The target is a DUF493 domain-containing protein from Ignavibacteriales: MILDENSKRPEIEYPCNWDYKIIGTDVSEMVKVIEEAVGDLTYEITPSNISKKGNYFSLNLTVFVPSEIVRDIIFQKVSASSFVKIVF

The starting binder is an antibody Fv: VH: QVQLVQSGAEVKKPGASVKVSCKASGYNIIKPFMHWVRQAPGQGLEWMGYIRPSNGDTKYAQNFQDRVTMTRDTSISTAYMELSRLRSDDTAVYYCARVDSRKRRSTAFAYWGQGTTVTVSS VL: DIVMSQSPSSLSASVGDRVTITCKSSQSPDYAQFLRFSLAWYQQKPGKSPKLLIYWASNLASGVPDRFSGSGSGTDFTLTISSLQPEDFATYYCQQYINTVTFGQGTKLEIK

Folding the sequences together gives this model.
Amino acid sequence: MILDENSKRPEIEYPCNWDYKIIGTDVSEMVKVIEEAVGDLTYEITPSNISKKGNYFSLNLTVFVPSEIVRDIIFQKVSASSFVKIVF
Amino acid sequence: QVQLVQSGAEVKKPGASVKVSCKASGYNIIKPFMHWVRQAPGQGLEWMGYIRPSNGDTKYAQNFQDRVTMTRDTSISTAYMELSRLRSDDTAVYYCARVDSRKRRSTAFAYWGQGTTVTVSS
Amino acid sequence: DIVMSQSPSSLSASVGDRVTITCKSSQSPDYAQFLRFSLAWYQQKPGKSPKLLIYWASNLASGVPDRFSGSGSGTDFTLTISSLQPEDFATYYCQQYINTVTFGQGTKLEIK
């Protein structure tokens, strides 16, 4: 992970709430990987949508992250799951 | 520990507005959403909507869209619900509620305010 | 519009009875995984705020006696009280949270 030592680009102050949208195929398995990735951080998961054919499930995740590094580690860990197709 | 403390009871006339406050205390680091729920006398629970304190984004239940405004003041950890053009059938107890922002209870309201009675009568 | 239909609307039972309250979502069965994750039960006594009993359809909330249990799958869910106690006189609500929140209409439990 690249550290952004001169981070005027984006103007994000930490700690902060960060939002992810997670699309995948198995809600229970997606929740497991999210909870493993966030560890002891404060978070909230909200079910939102399914695809028209019912094959994909969209979860909204908010995490109170202490740093950009932690924010990006969560993204990477969640994205690595075979049950997760897309993370925004 | 999280506590939600609401403003006191209100008596209003039809056509007026009411603004209910909900102050959060305890863990103040994260406040993902504040929900509002009302309950008319002898009736069930009715979800009104939520506000996200971090940016002020809201989602309202369809039957309140035209009349409800939810706001917040993060400096005092307080959310507000304002209902305008009051009718007698808006007489209810109004609650604020939150999910537990820790593991496992992300879709269930673990914390409720004490409720604010709003009476609308001529 | 999504509806959570509870049954019965009211019942009377004696101390020690087993009581079952049902809740059915009008959601498509395709939402079953979301329903299980978002289904909650609340107890409310007169003049009090609701109290969380069950989350994720079957998980007991902290401090709730183990005579309470939740079950269900698909779009159909139940709350069971295995041995009714006098303090269980209350109204019970189910809830789903998928984008928006919907409560059931409530079940009033009276103790004989």

Residues are numbered sequentially along each chain, not by an antibody convention. All structures here are computed, and variants are judged by predictions of their interfaces rather than by measured affinity.

The site centres on a target strand running from Tyr43 to Ile50. The heavy chain meets its Glu44 end and nearby Asp19, Thr62 and Phe64. The light chain covers the other end and a largely hydrophobic patch that includes target Val27, Val31, Pro47 and Phe57. Each trial makes one swap in the parent, the best design so far.

## Trial 1: light-chain Phe34Tyr

Light-chain Phe34 lies against target Val27, Pro47 through Ile50, and Phe57 through Leu59. Phe34Tyr adds a hydroxyl to its ring. The variant scores below the parent and is set aside. It cannot be placed reliably on the target, so its contacts are unknown, but this patch may have little room for a longer side chain with a polar tip.

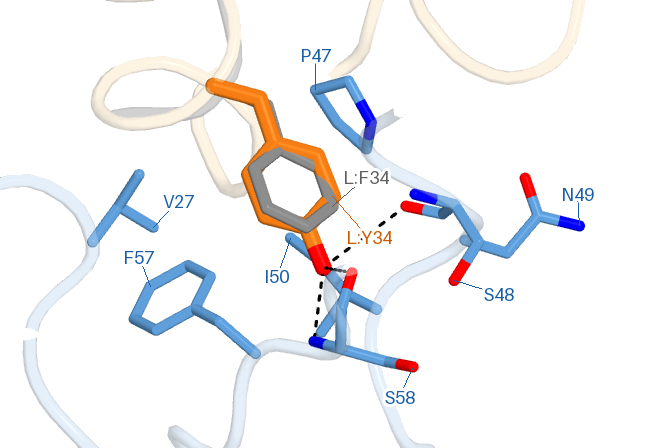
Light-chain Phe34Tyr, with the old side chain in gray, the new one in orange, and target residues including Val27, Pro47 and Phe57 in blue. Only one of the repeated predictions is pictured each time, with dashes for its possible hydrogen bonds; only those that persist from model to model count as bonds in the text.

## Trial 2: light-chain Asp30Leu

Asp30Leu replaces a light-chain carboxylate that only grazes target Ile50 and Phe57 with a hydrophobic group. The modelled interaction gets much weaker, and the parent stays. No dependable pose emerges. Since aspartate makes so little contact, its role may be indirect, perhaps in shaping the first light-chain loop.

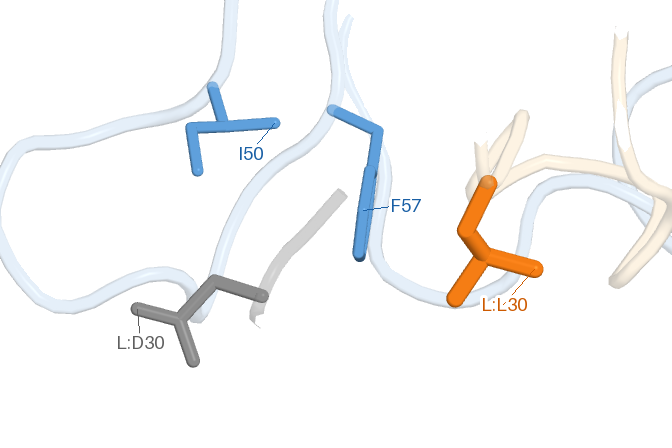
Light-chain Asp30Leu, overlaid on the parent's pose beside target Ile50 and Phe57.

## Trial 3: heavy-chain Ser54Asp

Heavy-chain Ser54 just reaches target Asn17, and Ser54Asp gives it a longer, negatively charged side chain. This variant scores far above the parent and takes its place. Asp54 rests against Asn17 and forms a hydrogen bond with it. The carboxylate probably reaches the target's amide more readily than the short serine can.

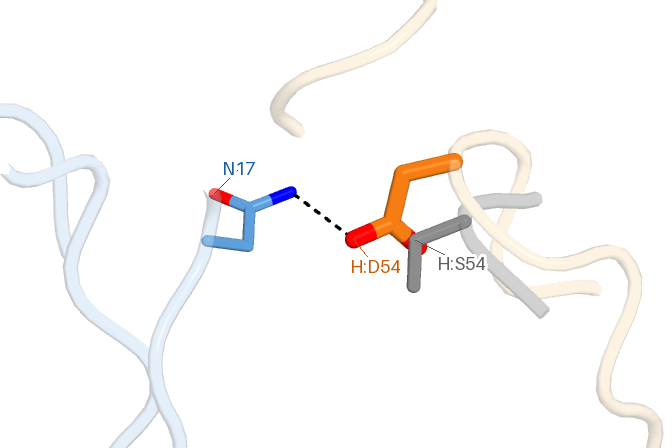
Heavy-chain Ser54Asp beside target Asn17.

## Trial 4: heavy-chain Ser106Ala

Heavy-chain Ser106 touches target Ile45 and hydrogen-bonds to its backbone. Ser106Ala removes the hydroxyl. The swap is expected to reduce affinity, so serine stays. Alanine still touches Ile45 but makes no hydrogen bond, which suggests that the polar link to the strand is what serine adds.

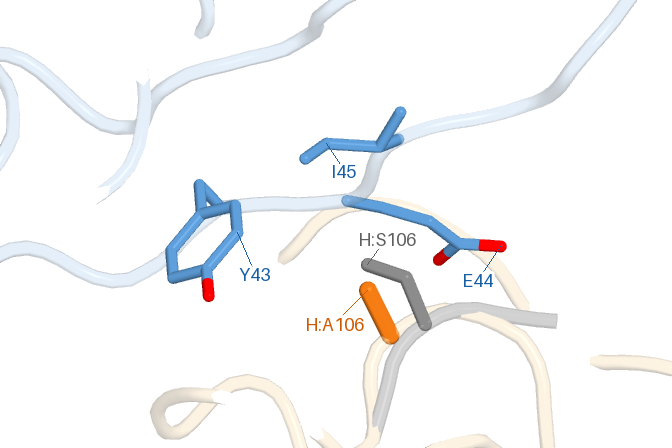
Heavy-chain Ser106Ala with target Tyr43, Glu44 and Ile45.

## Trial 5: heavy-chain Phe33His

Phe33His puts a smaller, polar ring where heavy-chain Phe33 leans on target Glu44. The variant scores below the parent and is dropped. His33 keeps that contact and adds a hydrogen bond to Glu44. Elsewhere, heavy-chain Ile29 and Ile30 gain contact with target Phe64, and heavy-chain Arg104 forms a salt bridge with target Glu35. These gains do not explain the result: more contacts need not mean a better interface.

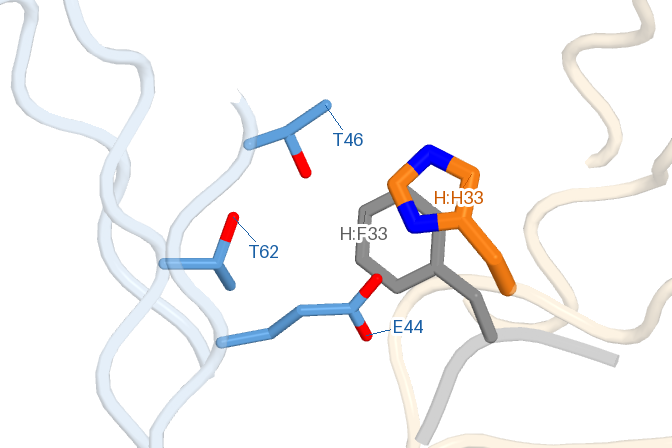
Heavy-chain Phe33His with target Glu44, Thr46 and Thr62.

## Trial 6: heavy-chain Thr107Glu

Heavy-chain Thr107 sits against target Pro47, and Thr107Glu introduces both length and charge. Predicted affinity falls sharply, and threonine is retained. Glu107 touches target Ile45 instead, while heavy-chain Ser106 loses its packing and hydrogen bond there. Although heavy-chain Ile30 gains contact with target Phe64, the glutamate appears to disturb the fit of the third heavy-chain loop along the strand.

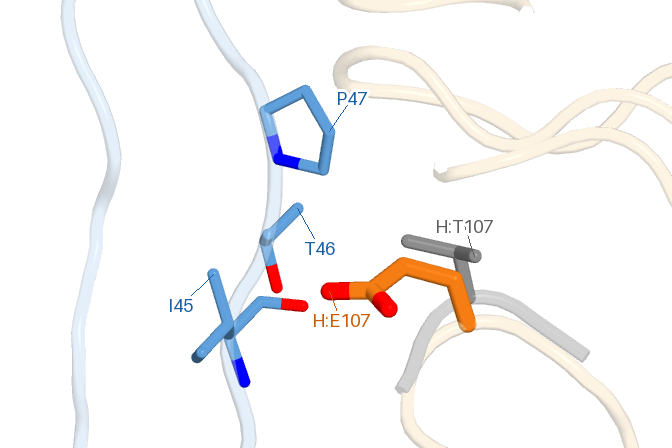
Heavy-chain Thr107Glu beside target Ile45, Thr46 and Pro47.

## Trial 7: heavy-chain Ser106Met

Ser106Met exchanges the heavy-chain serine bonded to the backbone of target Ile45 for a long, nonpolar residue. The variant scores far below the parent and is not kept. Met106 reaches target Val31 as well as Ile45, but the hydrogen bond is gone. Alanine loses the same bond at less cost, so methionine's bulk probably adds a penalty of its own.

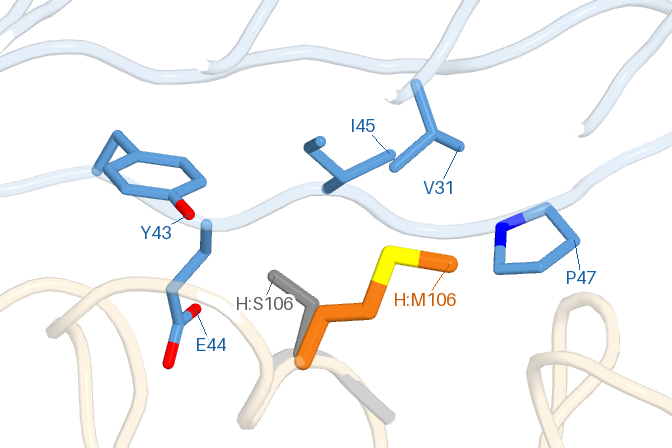
Heavy-chain Ser106Met among target residues including Val31, Ile45 and Pro47.

## Trial 8: light-chain Tyr31Phe

Light-chain Tyr31 rests on target Ile50. Tyr31Phe keeps the ring and removes its hydroxyl. The modelled interaction becomes much weaker, leaving the parent unchanged. The variant's position on the target is too uncertain to read contacts from. The hydroxyl seems to matter, though the parent's packing on Ile50 does not show why.

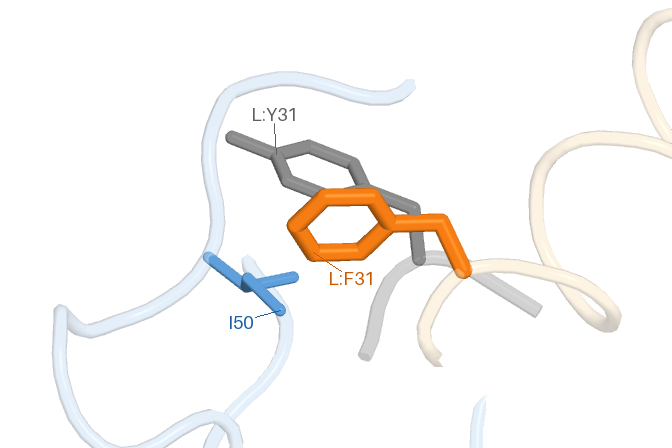
Light-chain Tyr31Phe next to target Ile50.

## Trial 9: light-chain Gln33Leu

Light-chain Gln33 contacts target Val27 and Phe57 and hydrogen-bonds to the Val27 backbone. Gln33Leu offers these hydrophobic neighbours a hydrophobic partner. The swap is expected to reduce affinity greatly, and glutamine stays. The prediction settles on no reliable arrangement. A leucine side chain cannot make the backbone hydrogen bond, which may help anchor this loop.

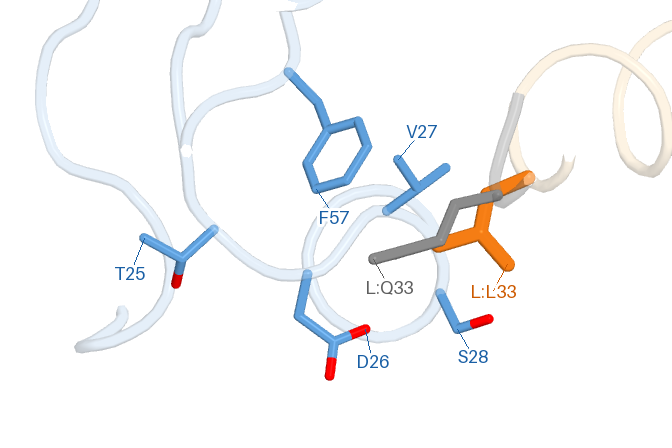
Light-chain Gln33Leu with target Thr25 through Ser28 and Phe57.

## Trial 10: light-chain Tyr31Trp

Tyr31Trp enlarges the light-chain ring that lies on target Ile50. The variant scores below the parent, so tyrosine remains. Trp31 spreads across target Ser48, Asn49 and Ile50. Light-chain Phe34 loses contact with Ser48, while heavy-chain Ile30 gains contact with target Phe64. With both phenylalanine and tryptophan falling short, the position seems to favor tyrosine's particular combination of ring and hydroxyl.

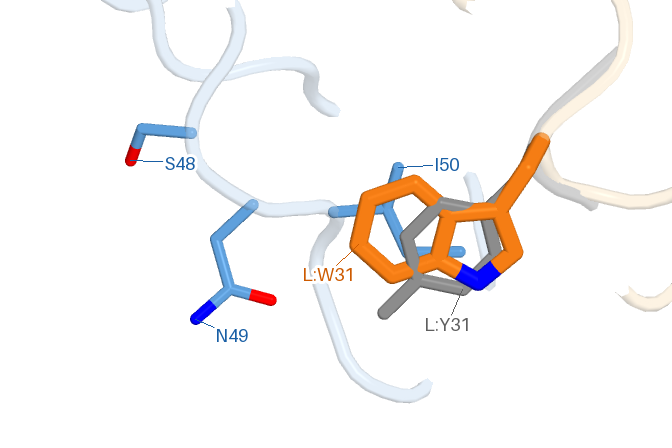
Light-chain Tyr31Trp beside target Ser48, Asn49 and Ile50.

## Trial 11: light-chain Phe34Leu

Phe34Leu puts a smaller, aliphatic side chain in place of the light-chain ring that spans the patch around target Val27, Pro47 and Phe57. The modelled interaction gets stronger, and this variant, which also carries heavy-chain Asp54, becomes the parent.

Leu34 touches less of the target, keeping Val27, Pro47, Asn49 and Phe57. However, light-chain Tyr31 now hydrogen-bonds to target Asn49, and light-chain Ile98 reaches target Ser48. A compact hydrophobic residue may let its neighbours settle closer, a reading that also fits the loss with the larger tyrosine.

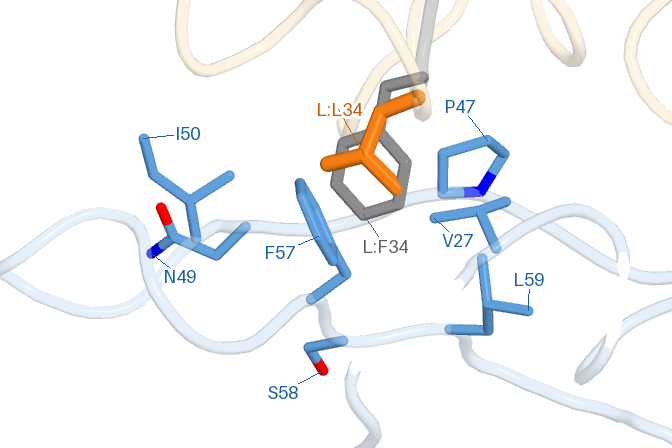
Light-chain Phe34Leu among target residues including Val27, Pro47, Asn49 and Phe57.

## Trial 12: light-chain Ile98Trp

Light-chain Ile98 lies against target Pro47 and Ser48, and Ile98Trp makes it much bulkier. The variant scores far below the parent and is discarded. Trp98 retains only Pro47. The backbone hydrogen bond between light-chain Asn99 and target Pro47 disappears, as do the bond from light-chain Tyr31 to target Asn49 and the contact of heavy-chain Thr107 with Pro47.

Heavy-chain Arg104 gains a backbone hydrogen bond to target Glu35, and light-chain Trp56 meets target Ser28, but these do not appear to compensate. The large ring probably pushes its neighbours away from the strand.

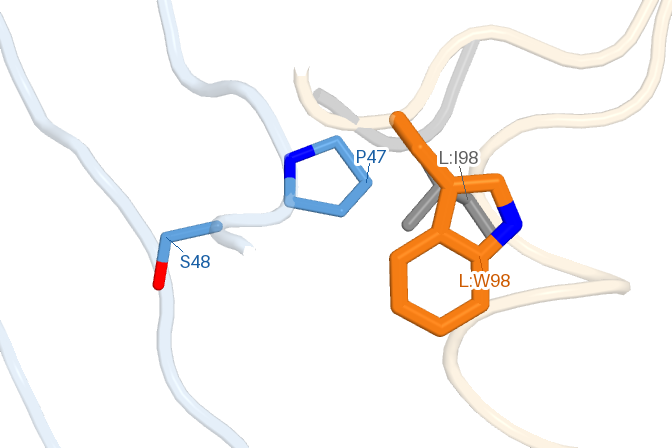
Light-chain Ile98Trp with target Pro47 and Ser48.

## Trial 13: heavy-chain Lys31Arg

Heavy-chain Lys31 has no consistent contact with the target in the parent. Lys31Arg keeps its positive charge on a broader end group. Predicted affinity is essentially unchanged, and lysine stays. Arg31 only brushes target Thr42, and heavy-chain Arg104 gains a backbone hydrogen bond to target Glu35. A conservative swap at such a loosely engaged position plausibly changes little.

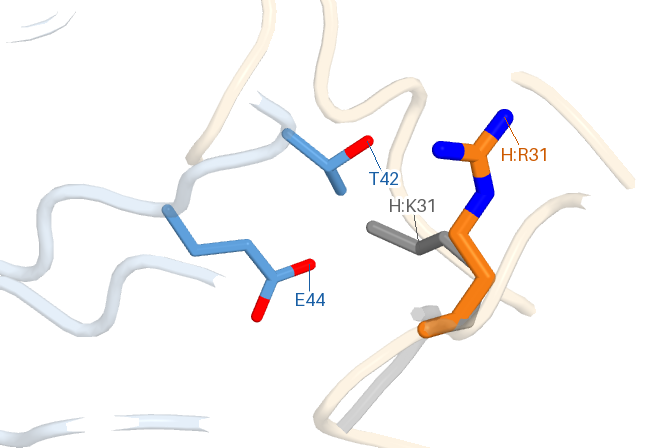
Heavy-chain Lys31Arg near target Thr42 and Glu44.

## Trial 14: light-chain Asp30Tyr

Asp30Tyr places an aromatic ring where light-chain Asp30 lightly touches target Ile50 and Phe57. A large loss of affinity is expected, and the parent stands. As with leucine, no trustworthy pose results. Both replacements add bulk and remove charge, so the loop may depend on aspartate's size, its carboxylate, or both.

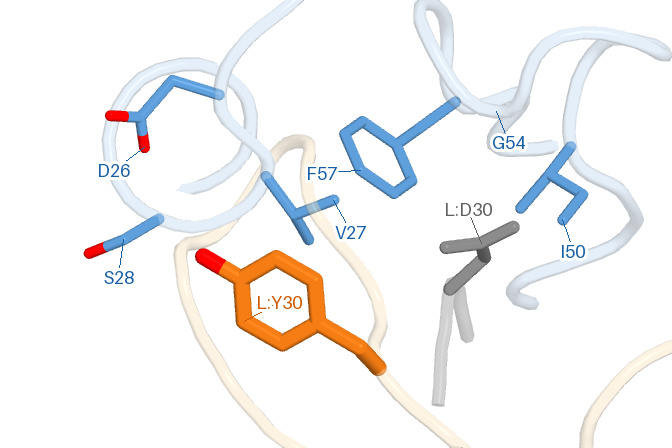
Light-chain Asp30Tyr, overlaid on the parent's pose near target residues including Val27, Ile50 and Phe57.

## Trial 15: heavy-chain Ile30His

Heavy-chain Ile30 contacts target Phe64, and Ile30His replaces its branched side chain with a polar ring. The variant scores above the parent and is carried forward. His30 still lies against Phe64, while neighbouring heavy-chain Lys31 gains a hydrogen bond to the backbone of target Tyr43. The benefit may come from a shift of the loop that brings this lysine to the strand.

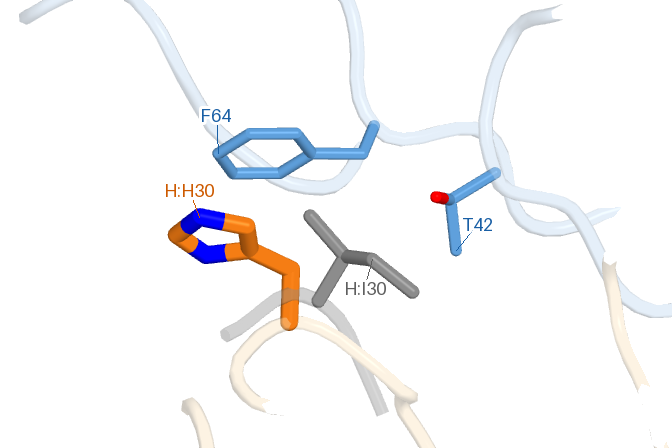
Heavy-chain Ile30His with target Thr42 and Phe64.

## The resulting design

The best design of the series combines heavy-chain Ile30His/Ser54Asp with light-chain Phe34Leu and scores far above the starting Fv.

Its sequence is: VH: QVQLVQSGAEVKKPGASVKVSCKASGYNIHKPFMHWVRQAPGQGLEWMGYIRPDNGDTKYAQNFQDRVTMTRDTSISTAYMELSRLRSDDTAVYYCARVDSRKRRSTAFAYWGQGTTVTVSS VL: DIVMSQSPSSLSASVGDRVTITCKSSQSPDYAQLLRFSLAWYQQKPGKSPKLLIYWASNLASGVPDRFSGSGSGTDFTLTISSLQPEDFATYYCQQYINTVTFGQGTKLEIK

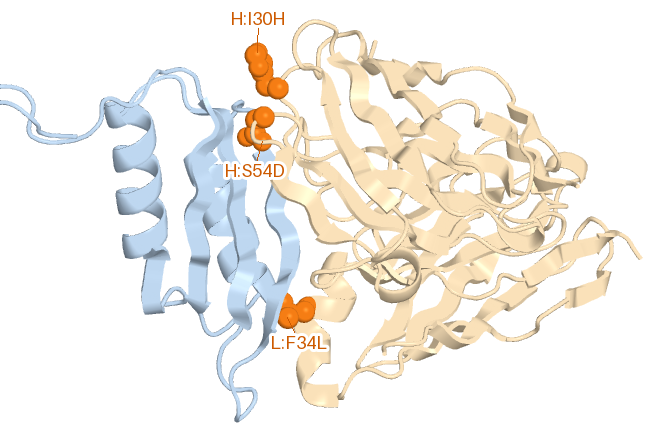
The whole final complex, with the target in pale blue, the binder in pale orange, and the side chains changed by heavy-chain Ile30His/Ser54Asp and light-chain Phe34Leu as orange spheres.

Against this target, the predictions favor compact hydrophobic packing framed by hydrogen bonds. On the light chain, Leu34, Phe37, Trp56 and Ile98 cover the patch around target Val27, Val31 and Pro47, with leucine preferred to either aromatic residue at position 34. Around them, light-chain Tyr31 bonds to target Asn49, Gln33 to the target backbone at Val27, and Asn99 to the backbone at Pro47 and Ser48. Light-chain Asp30 is favored despite its slight contact.

On the heavy chain, the predictions favor aspartate at position 54 facing target Asn17, histidine at 30 against target Phe64, phenylalanine at 33 against target Glu44, and threonine at 107 against target Pro47. Serine is preferred at 106, although its bond to target Ile45 is not seen in the final model. Heavy-chain Lys31 and Arg52 supply positive charges for salt bridges with target Glu44 and Asp19, respectively. The roles of heavy-chain Arg52 and light-chain Phe37, Trp56 and Asn99 rest on modelled contacts alone, since no trial varies them.

The predictions disfavor removing the polar groups of light-chain Asp30, Tyr31 and Gln33, even beside hydrophobic target residues. They also disfavor long or bulky side chains at light-chain 98 and heavy-chain 106 and 107, where the binder lies close to the central strand.